The surface this nanobody covers is a patch of helices, strands and connecting loops on a GntR family transcriptional regulator from Chthoniobacter flavus. All structures and binding outcomes here are computed, not measured.

Target sequence: MLPFPLQIQPGLPISEQVVYAVKKAVISGLLKPGSRFPSVRAVSQELRIHPNTAHKAIGVLIDEGLLEVHPGIGTVVGQLPSAPSAKELKLFAGQVERLVVEAKNRRLRLDELQAMIERQWNRLTTR

Starting nanobody: QVQLVETGGGLVQPGGSLRLSCAASGFTFSESIVGWARQVPGKGLEWVSYITASGRIRYQDSVKGRFTISRDNAKSTVYLQMNSLKPEDTAVYYCATVYYDEDLGDYRASWGQGTQVTVSS

Computed backbone of the complex, before any changes:
Amino acid sequence: MLPFPLQIQPGLPISEQVVYAVKKAVISGLLKPGSRFPSVRAVSQELRIHPNTAHKAIGVLIDEGLLEVHPGIGTVVGQLPSAPSAKELKLFAGQVERLVVEAKNRRLRLDELQAMIERQWNRLTTR
Amino acid sequence: QVQLVETGGGLVQPGGSLRLSCAASGFTFSESIVGWARQVPGKGLEWVSYITASGRIRYQDSVKGRFTISRDNAKSTVYLQMNSLKPEDTAVYYCATVYYDEDLGDYRASWGQGTQVTVSS
């Protein structure tokens, strides 16, 4: 049994869905820093996905620092940095621009978009 | 067989600099995450810095701006330039690599024997 919820959806790369599910579990407090994380084999078996797909997803999480490999223990959930860098903020601003373009294309009002964002922020706040 | 050999440690005064080197063999260096960890007295091992195969670099917040990691794939060597050293940087520094082990079905880390860095007046 995986320590994070995931229901694989068609139309999106499986490895990206795994990465996102883990990120969401960390932000919401479901996965706590320092806790053990399942092996590549375990993730592959539980999700019934190819080991290469599981390996790719976990590799991304290690590269980004959400997961860490510790000797004698295995893979654990990493400590999140206290604040983003200027470079990280600039990259995130591009993602926000894309969201706004999509929202305007669908004729959302600003207040509607803000309300949607606020709802998700509050729902994903650590309990 | 994976081998990682650290050099460059020593005793240095606060504010000084050291350059650590790590010679690596027994694995595909250019495809591995490589970096440095340290054992501070009274604490467990902690990552200091790493650089991925794609060149993405991460630093622990306490060393950011003072330490610089680099790699030379042609020489299978990773470096750590440590500037503005502080007494709290005193530790055994280990070269490390993280790679996917297909037989294990997971990532594993390999470590060198370590080099002592002591920052003391």

Numbering is sequential along each chain, without an antibody scheme. Substitutions are always in the binder.

## Variant 1

What does R58N/Y100W/G105E do to the starting design?

Result: It scores below the start, with no reliable pose. Originally, CDR2's R58 hydrogen-bonds to the target's E64 backbone, while in CDR3, Y100 packs on target V40 and H55 and G105 pairs backbones with target V40 and R41. Any substitution could be responsible.

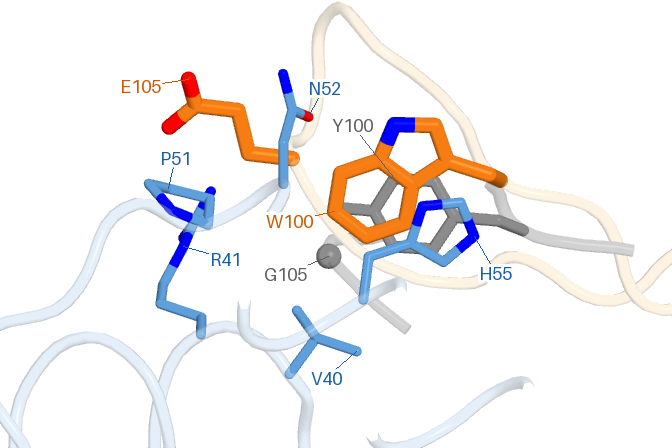
Y100W and G105E near target V40, R41 and H55, with old side chains gray, new ones orange and target residues blue. Dashes in these pictures mark polar contacts in a single prediction; the text goes by what most predictions agree on, which may be fewer bonds.

## Variant 2

How does Y100F/E102N/A109P fare in CDR3?

Result: It underperforms the start in silico, and its placement is uncertain. E102 and A109 originally just graze target R41 and V69. Losing Y100's hydroxyl or stiffening the loop with proline might matter, but neither is tested alone.

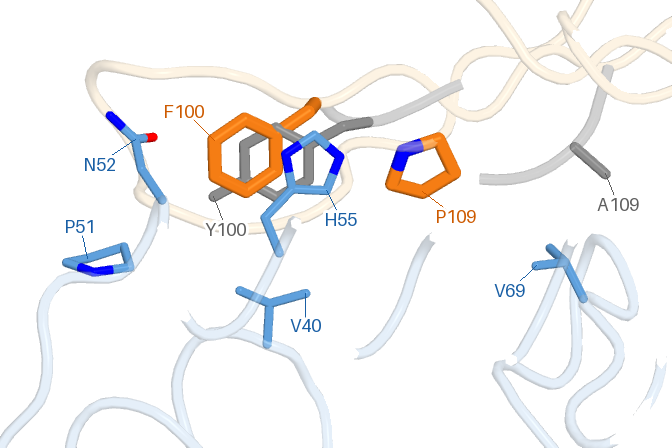
Y100F and A109P near target V40, H55 and V69.

## Variant 3

What about R58K/D103S/Y107W?

Result: It scores far below the start, without a dependable pose. D103's backbone originally bonds to target R41, and Y107 lies against target V40, H55, I58, G59 and I62. Three interface positions change together, so the cause is unresolved.

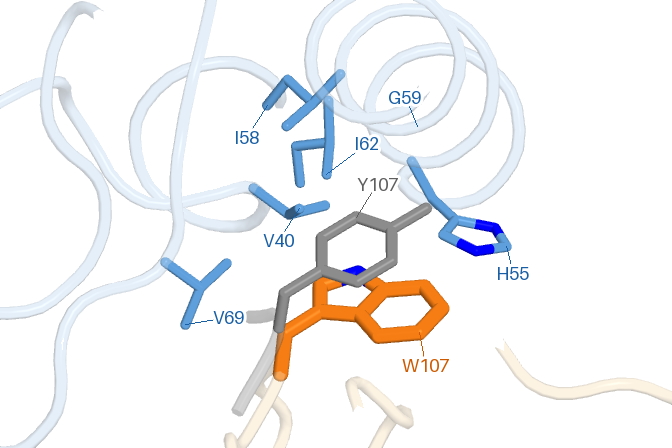
Y107W, laid onto the earlier pose, near target H55, I58 and I62.

## Variant 4

What follows from Y50I/V98L/D106N?

Result: The predicted effect is strongly negative, and no convincing pose emerges. At the start, CDR2's Y50 brushes target I62 and G65, V98 packs on target V69, and D106 contacts target S39 and the V40 backbone. Altered shape or lost charge could contribute.

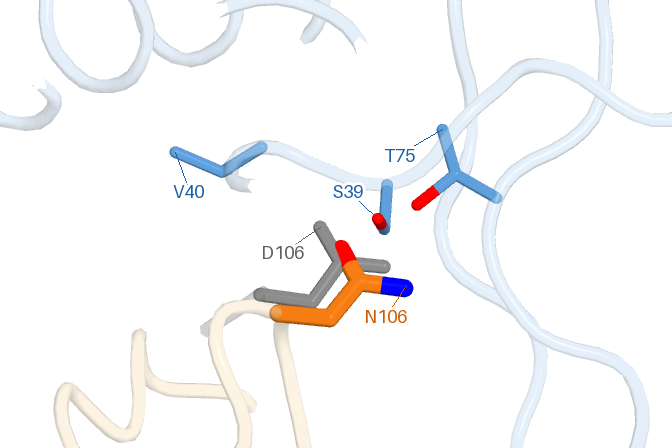
D106N near target S39, V40 and T75.

## Variant 5

What does R58K do alone?

Result: It is predicted to impair binding, and the pose is uncertain. Shorter lysine may not reproduce arginine's hydrogen bond to the target's E64 backbone in this setting. The start remains the best design so far.

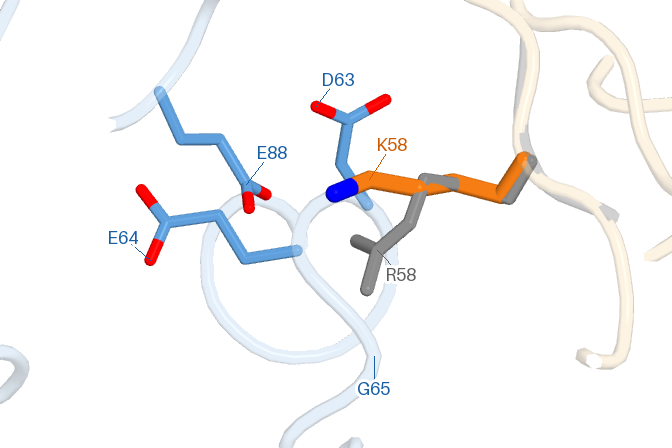
R58K, laid onto the earlier pose, near target D63, E64 and G65.

## Variant 6

What happens with I33L in CDR1?

Result: It scores far above the start and becomes the best design so far. Leucine only grazes target I62, where isoleucine packed, and binder Y107 loses its bond to the target's G59 backbone. However, hydrogen bonds appear from binder W47 to the target's V69 backbone, Y50 to target E68, and the S54 backbone to target D63. Moving the side-chain branch probably lets the nanobody settle differently.

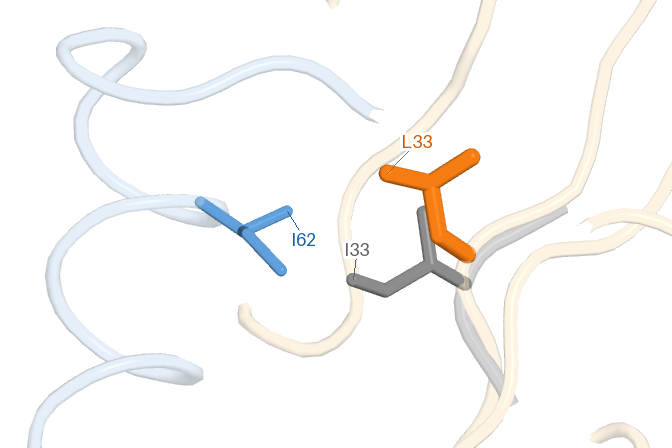
I33L beside target I62.

## Variant 7

With L33 in place, what does Y100D do?

Result: It underperforms the best design so far by a wide margin in silico. Aspartate contacts and hydrogen-bonds to target H55 but gives up packing on V40, and binder R56 loses its salt bridge to target D63. A small charged group seems a poor replacement for a ring against valine.

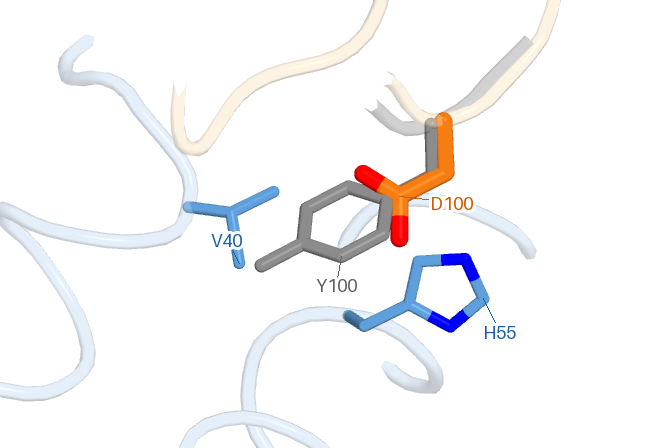
Y100D beside target V40 and H55.

## Variant 8

And Y100L?

Result: This variant scores far below the I33L design and has no trustworthy pose. Hydrophobicity alone apparently falls short against target V40 and H55. Tyrosine's flat ring, reach or hydroxyl may be needed.

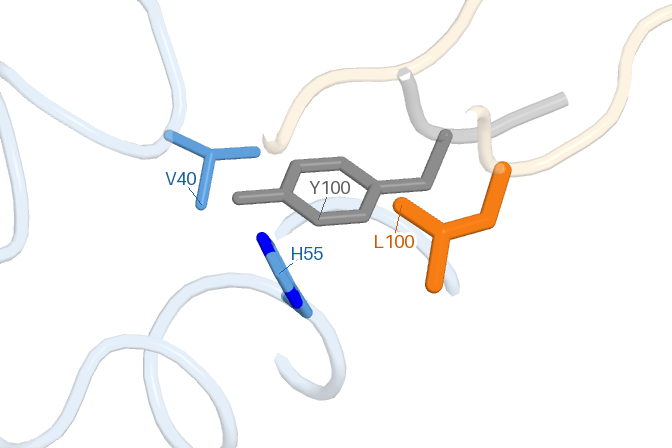
Y100L beside target V40 and H55.

## Variant 9

How does T52S/L104A/A109I compare?

Result: It outperforms the I33L design in silico, and all three substitutions carry forward. I109 extends alanine's packing on target P71 to V69 and H70. In CDR2, S52 keeps threonine's contacts with target D63 and adds a bond to its backbone. A104 retains the backbone bond to target R41. Binder R56 trades its salt bridge with target D63 for a bond to the E64 backbone. Broader packing and added hydrogen bonding may both help.

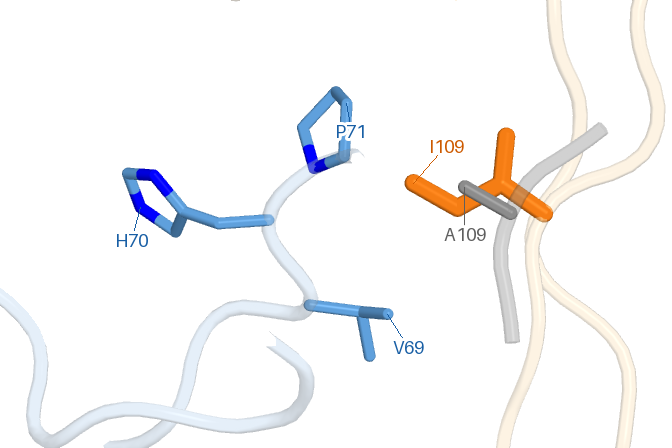
A109I beside target V69, H70 and P71.

## Variant 10

What does Y50Q/S54A/R56Q do in CDR2?

Result: It scores below the new best design so far. Q50 loses tyrosine's packing and hydrogen bond with target E68, and Q56 only skims target E64. A54's backbone bonds to target D63 and K87, but the hydroxyl bonds from binder positions 52 and 54 to D63 disappear. Renewed packing of binder L33 on target I62 apparently cannot compensate.

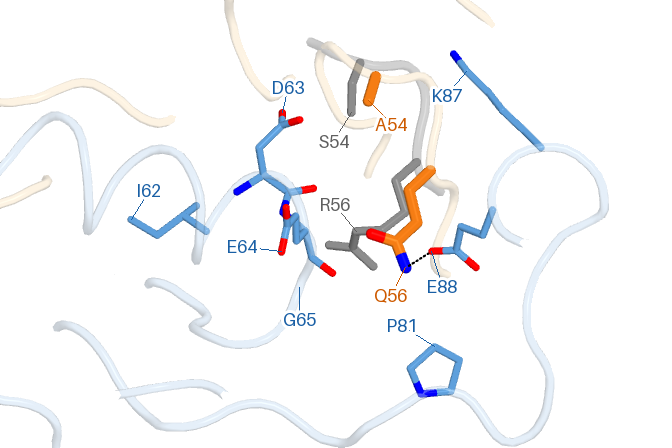
R56Q and S54A near target D63, E64 and K87.

## Variant 11

What comes of Y99L/Y107W/R108T?

Result: The predicted effect is about neutral, so it is not kept. Position 99 stays off the target, and 108 still grazes target V69. W107 packs on target H55, I58, G59 and I62, though it loses V40 and some hydrogen bonding. This helical face seems to accept another aromatic ring in this background.

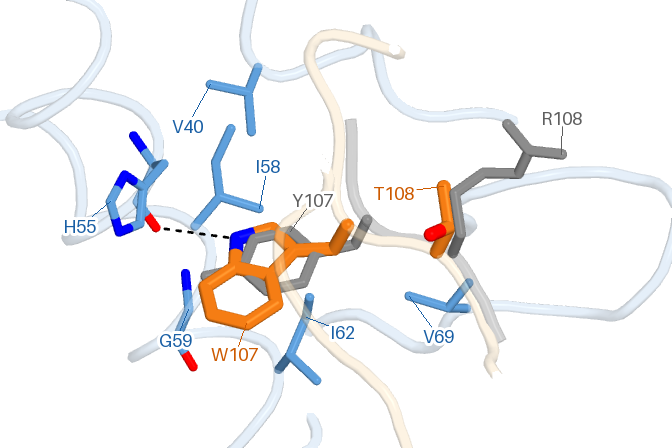
Y107W and R108T near target H55, I62 and V69.

## Variant 12

How about Y50S/S54G/D106Y?

Result: It is predicted to impair binding severely. S50 no longer reaches target E68, G54 keeps only its backbone bond to target D63, and Y106 loses aspartate's bond to the target's V40 backbone and most contact with S39. These losses likely outweigh new contacts between binder R58 and target G65.

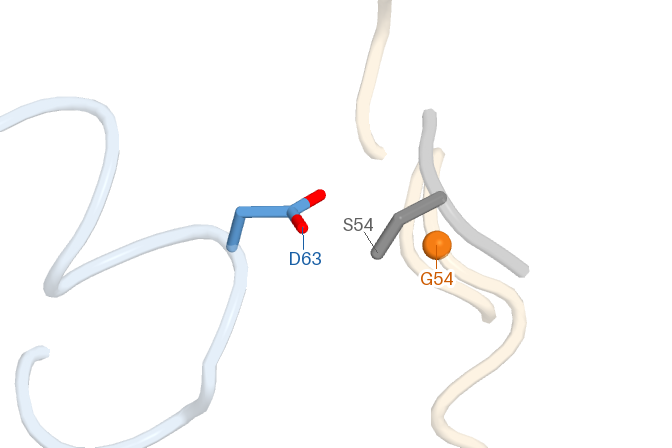
S54G beside target D63.

## Variant 13

What does the charge reversal E102R do?

Result: It scores level with the best design so far and is not adopted. Glutamate grazes target R41, and arginine grazes R41 and N52. Such a peripheral position appears insensitive to charge.

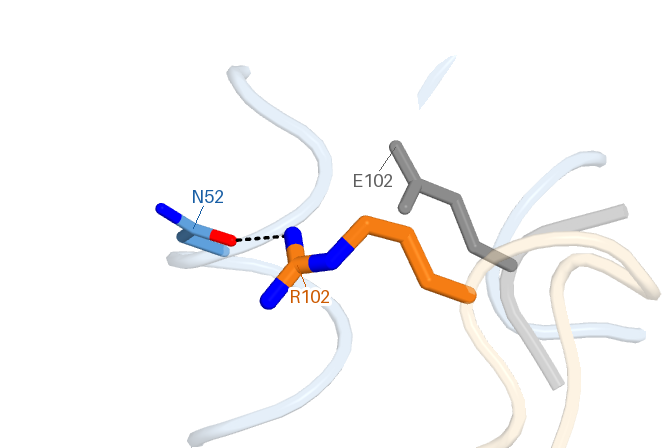
E102R near target N52.

## Variant 14

What is the effect of S54G/E102D/Y107F?

Result: Predicted binding is essentially unchanged, and the variant is set aside. F107 preserves tyrosine's packing without its hydrogen bonds, G54 keeps the backbone bond to target D63, and D102 remains peripheral. Both lost hydroxyls look dispensable, which points to Y50S or D106Y as the trouble in variant 12.

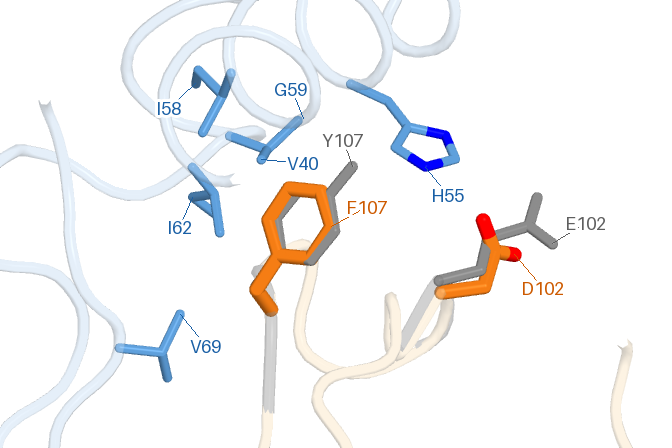
Y107F and E102D, with target V40, H55, I58 and I62.

## Variant 15

What does A53Y do in CDR2?

Result: The predicted effect is negative. Tyrosine keeps the backbone bond to target D63 and adds packing there, but binder L45, W47 and Y50 lose their packing or bonds to target P71, V69 and E68, respectively. The bulky ring may tilt the nanobody away from that strand.

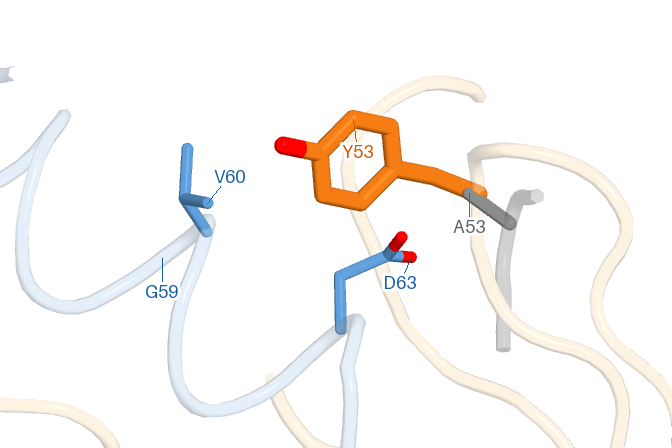
A53Y near target G59, V60 and D63.

## Variant 16

How does R58K fare in the current design?

Result: It scores about the same and is not kept. R58 now packs on target E68 and forms a salt bridge with it, and lysine does both. Unlike the backbone bond in variant 5, this pairing seems content with either positive side chain.

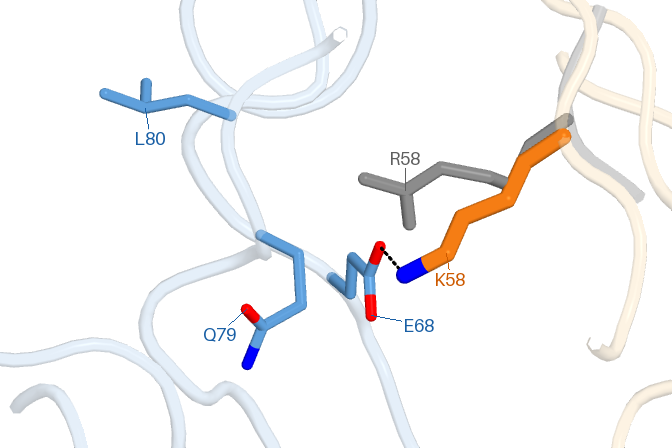
R58K near target E68, Q79 and L80.

## Variant 17

What happens with R58M/D103E/G105N?

Result: It underperforms the best design so far in silico. Neutral M58 loses contact with target E68. E103 and N105 keep their backbone bonds, and N105 adds packing on target R41, but binder A104 loses its bond to R41. The missing salt bridge is a plausible cause, though not isolated.

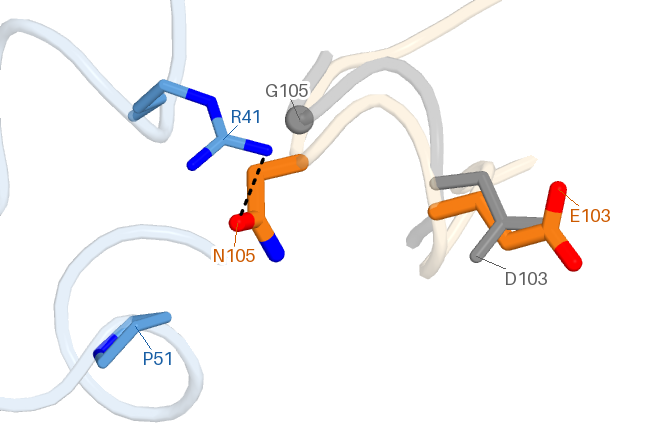
G105N and D103E near target R41 and P51.

## What this target wants

The best design overall is variant 9, carrying I33L/T52S/L104A/A109I. It scores far above the start, with a confidently predicted interface.

Final sequence: QVQLVETGGGLVQPGGSLRLSCAASGFTFSESLVGWARQVPGKGLEWVSYISASGRIRYQDSVKGRFTISRDNAKSTVYLQMNSLKPEDTAVYYCATVYYDEDAGDYRISWGQGTQVTVSS

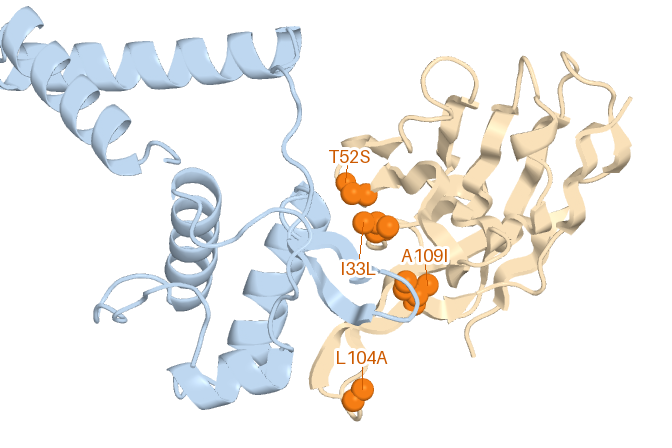
The final complex, with the target pale blue, the binder pale orange and substituted side chains as orange spheres.

The predictions favor aromatic CDR3 side chains against the target's V40 and H55–I62 face: tyrosine at binder 100, and tyrosine, phenylalanine or tryptophan at 107. The backbone of binder 103–105 holds target R41 and V40, supported by D106. Binder V98, I109, L45 and W111 supply hydrophobic packing along target V69–P71.

At the acidic patch, they favor small residues at binder 52–54 around target D63, R56 beside target E64, and Y50 plus a positive side chain at 58 against target E68. Leucine at binder 33 gives the clearest single predicted gain, while 102 tolerates either charge.

They argue against aspartate or leucine at binder 100 and bulk at 53. Removing the Y50 ring, D106 or the charge at 58 also looks risky, though that evidence comes only from combined substitutions.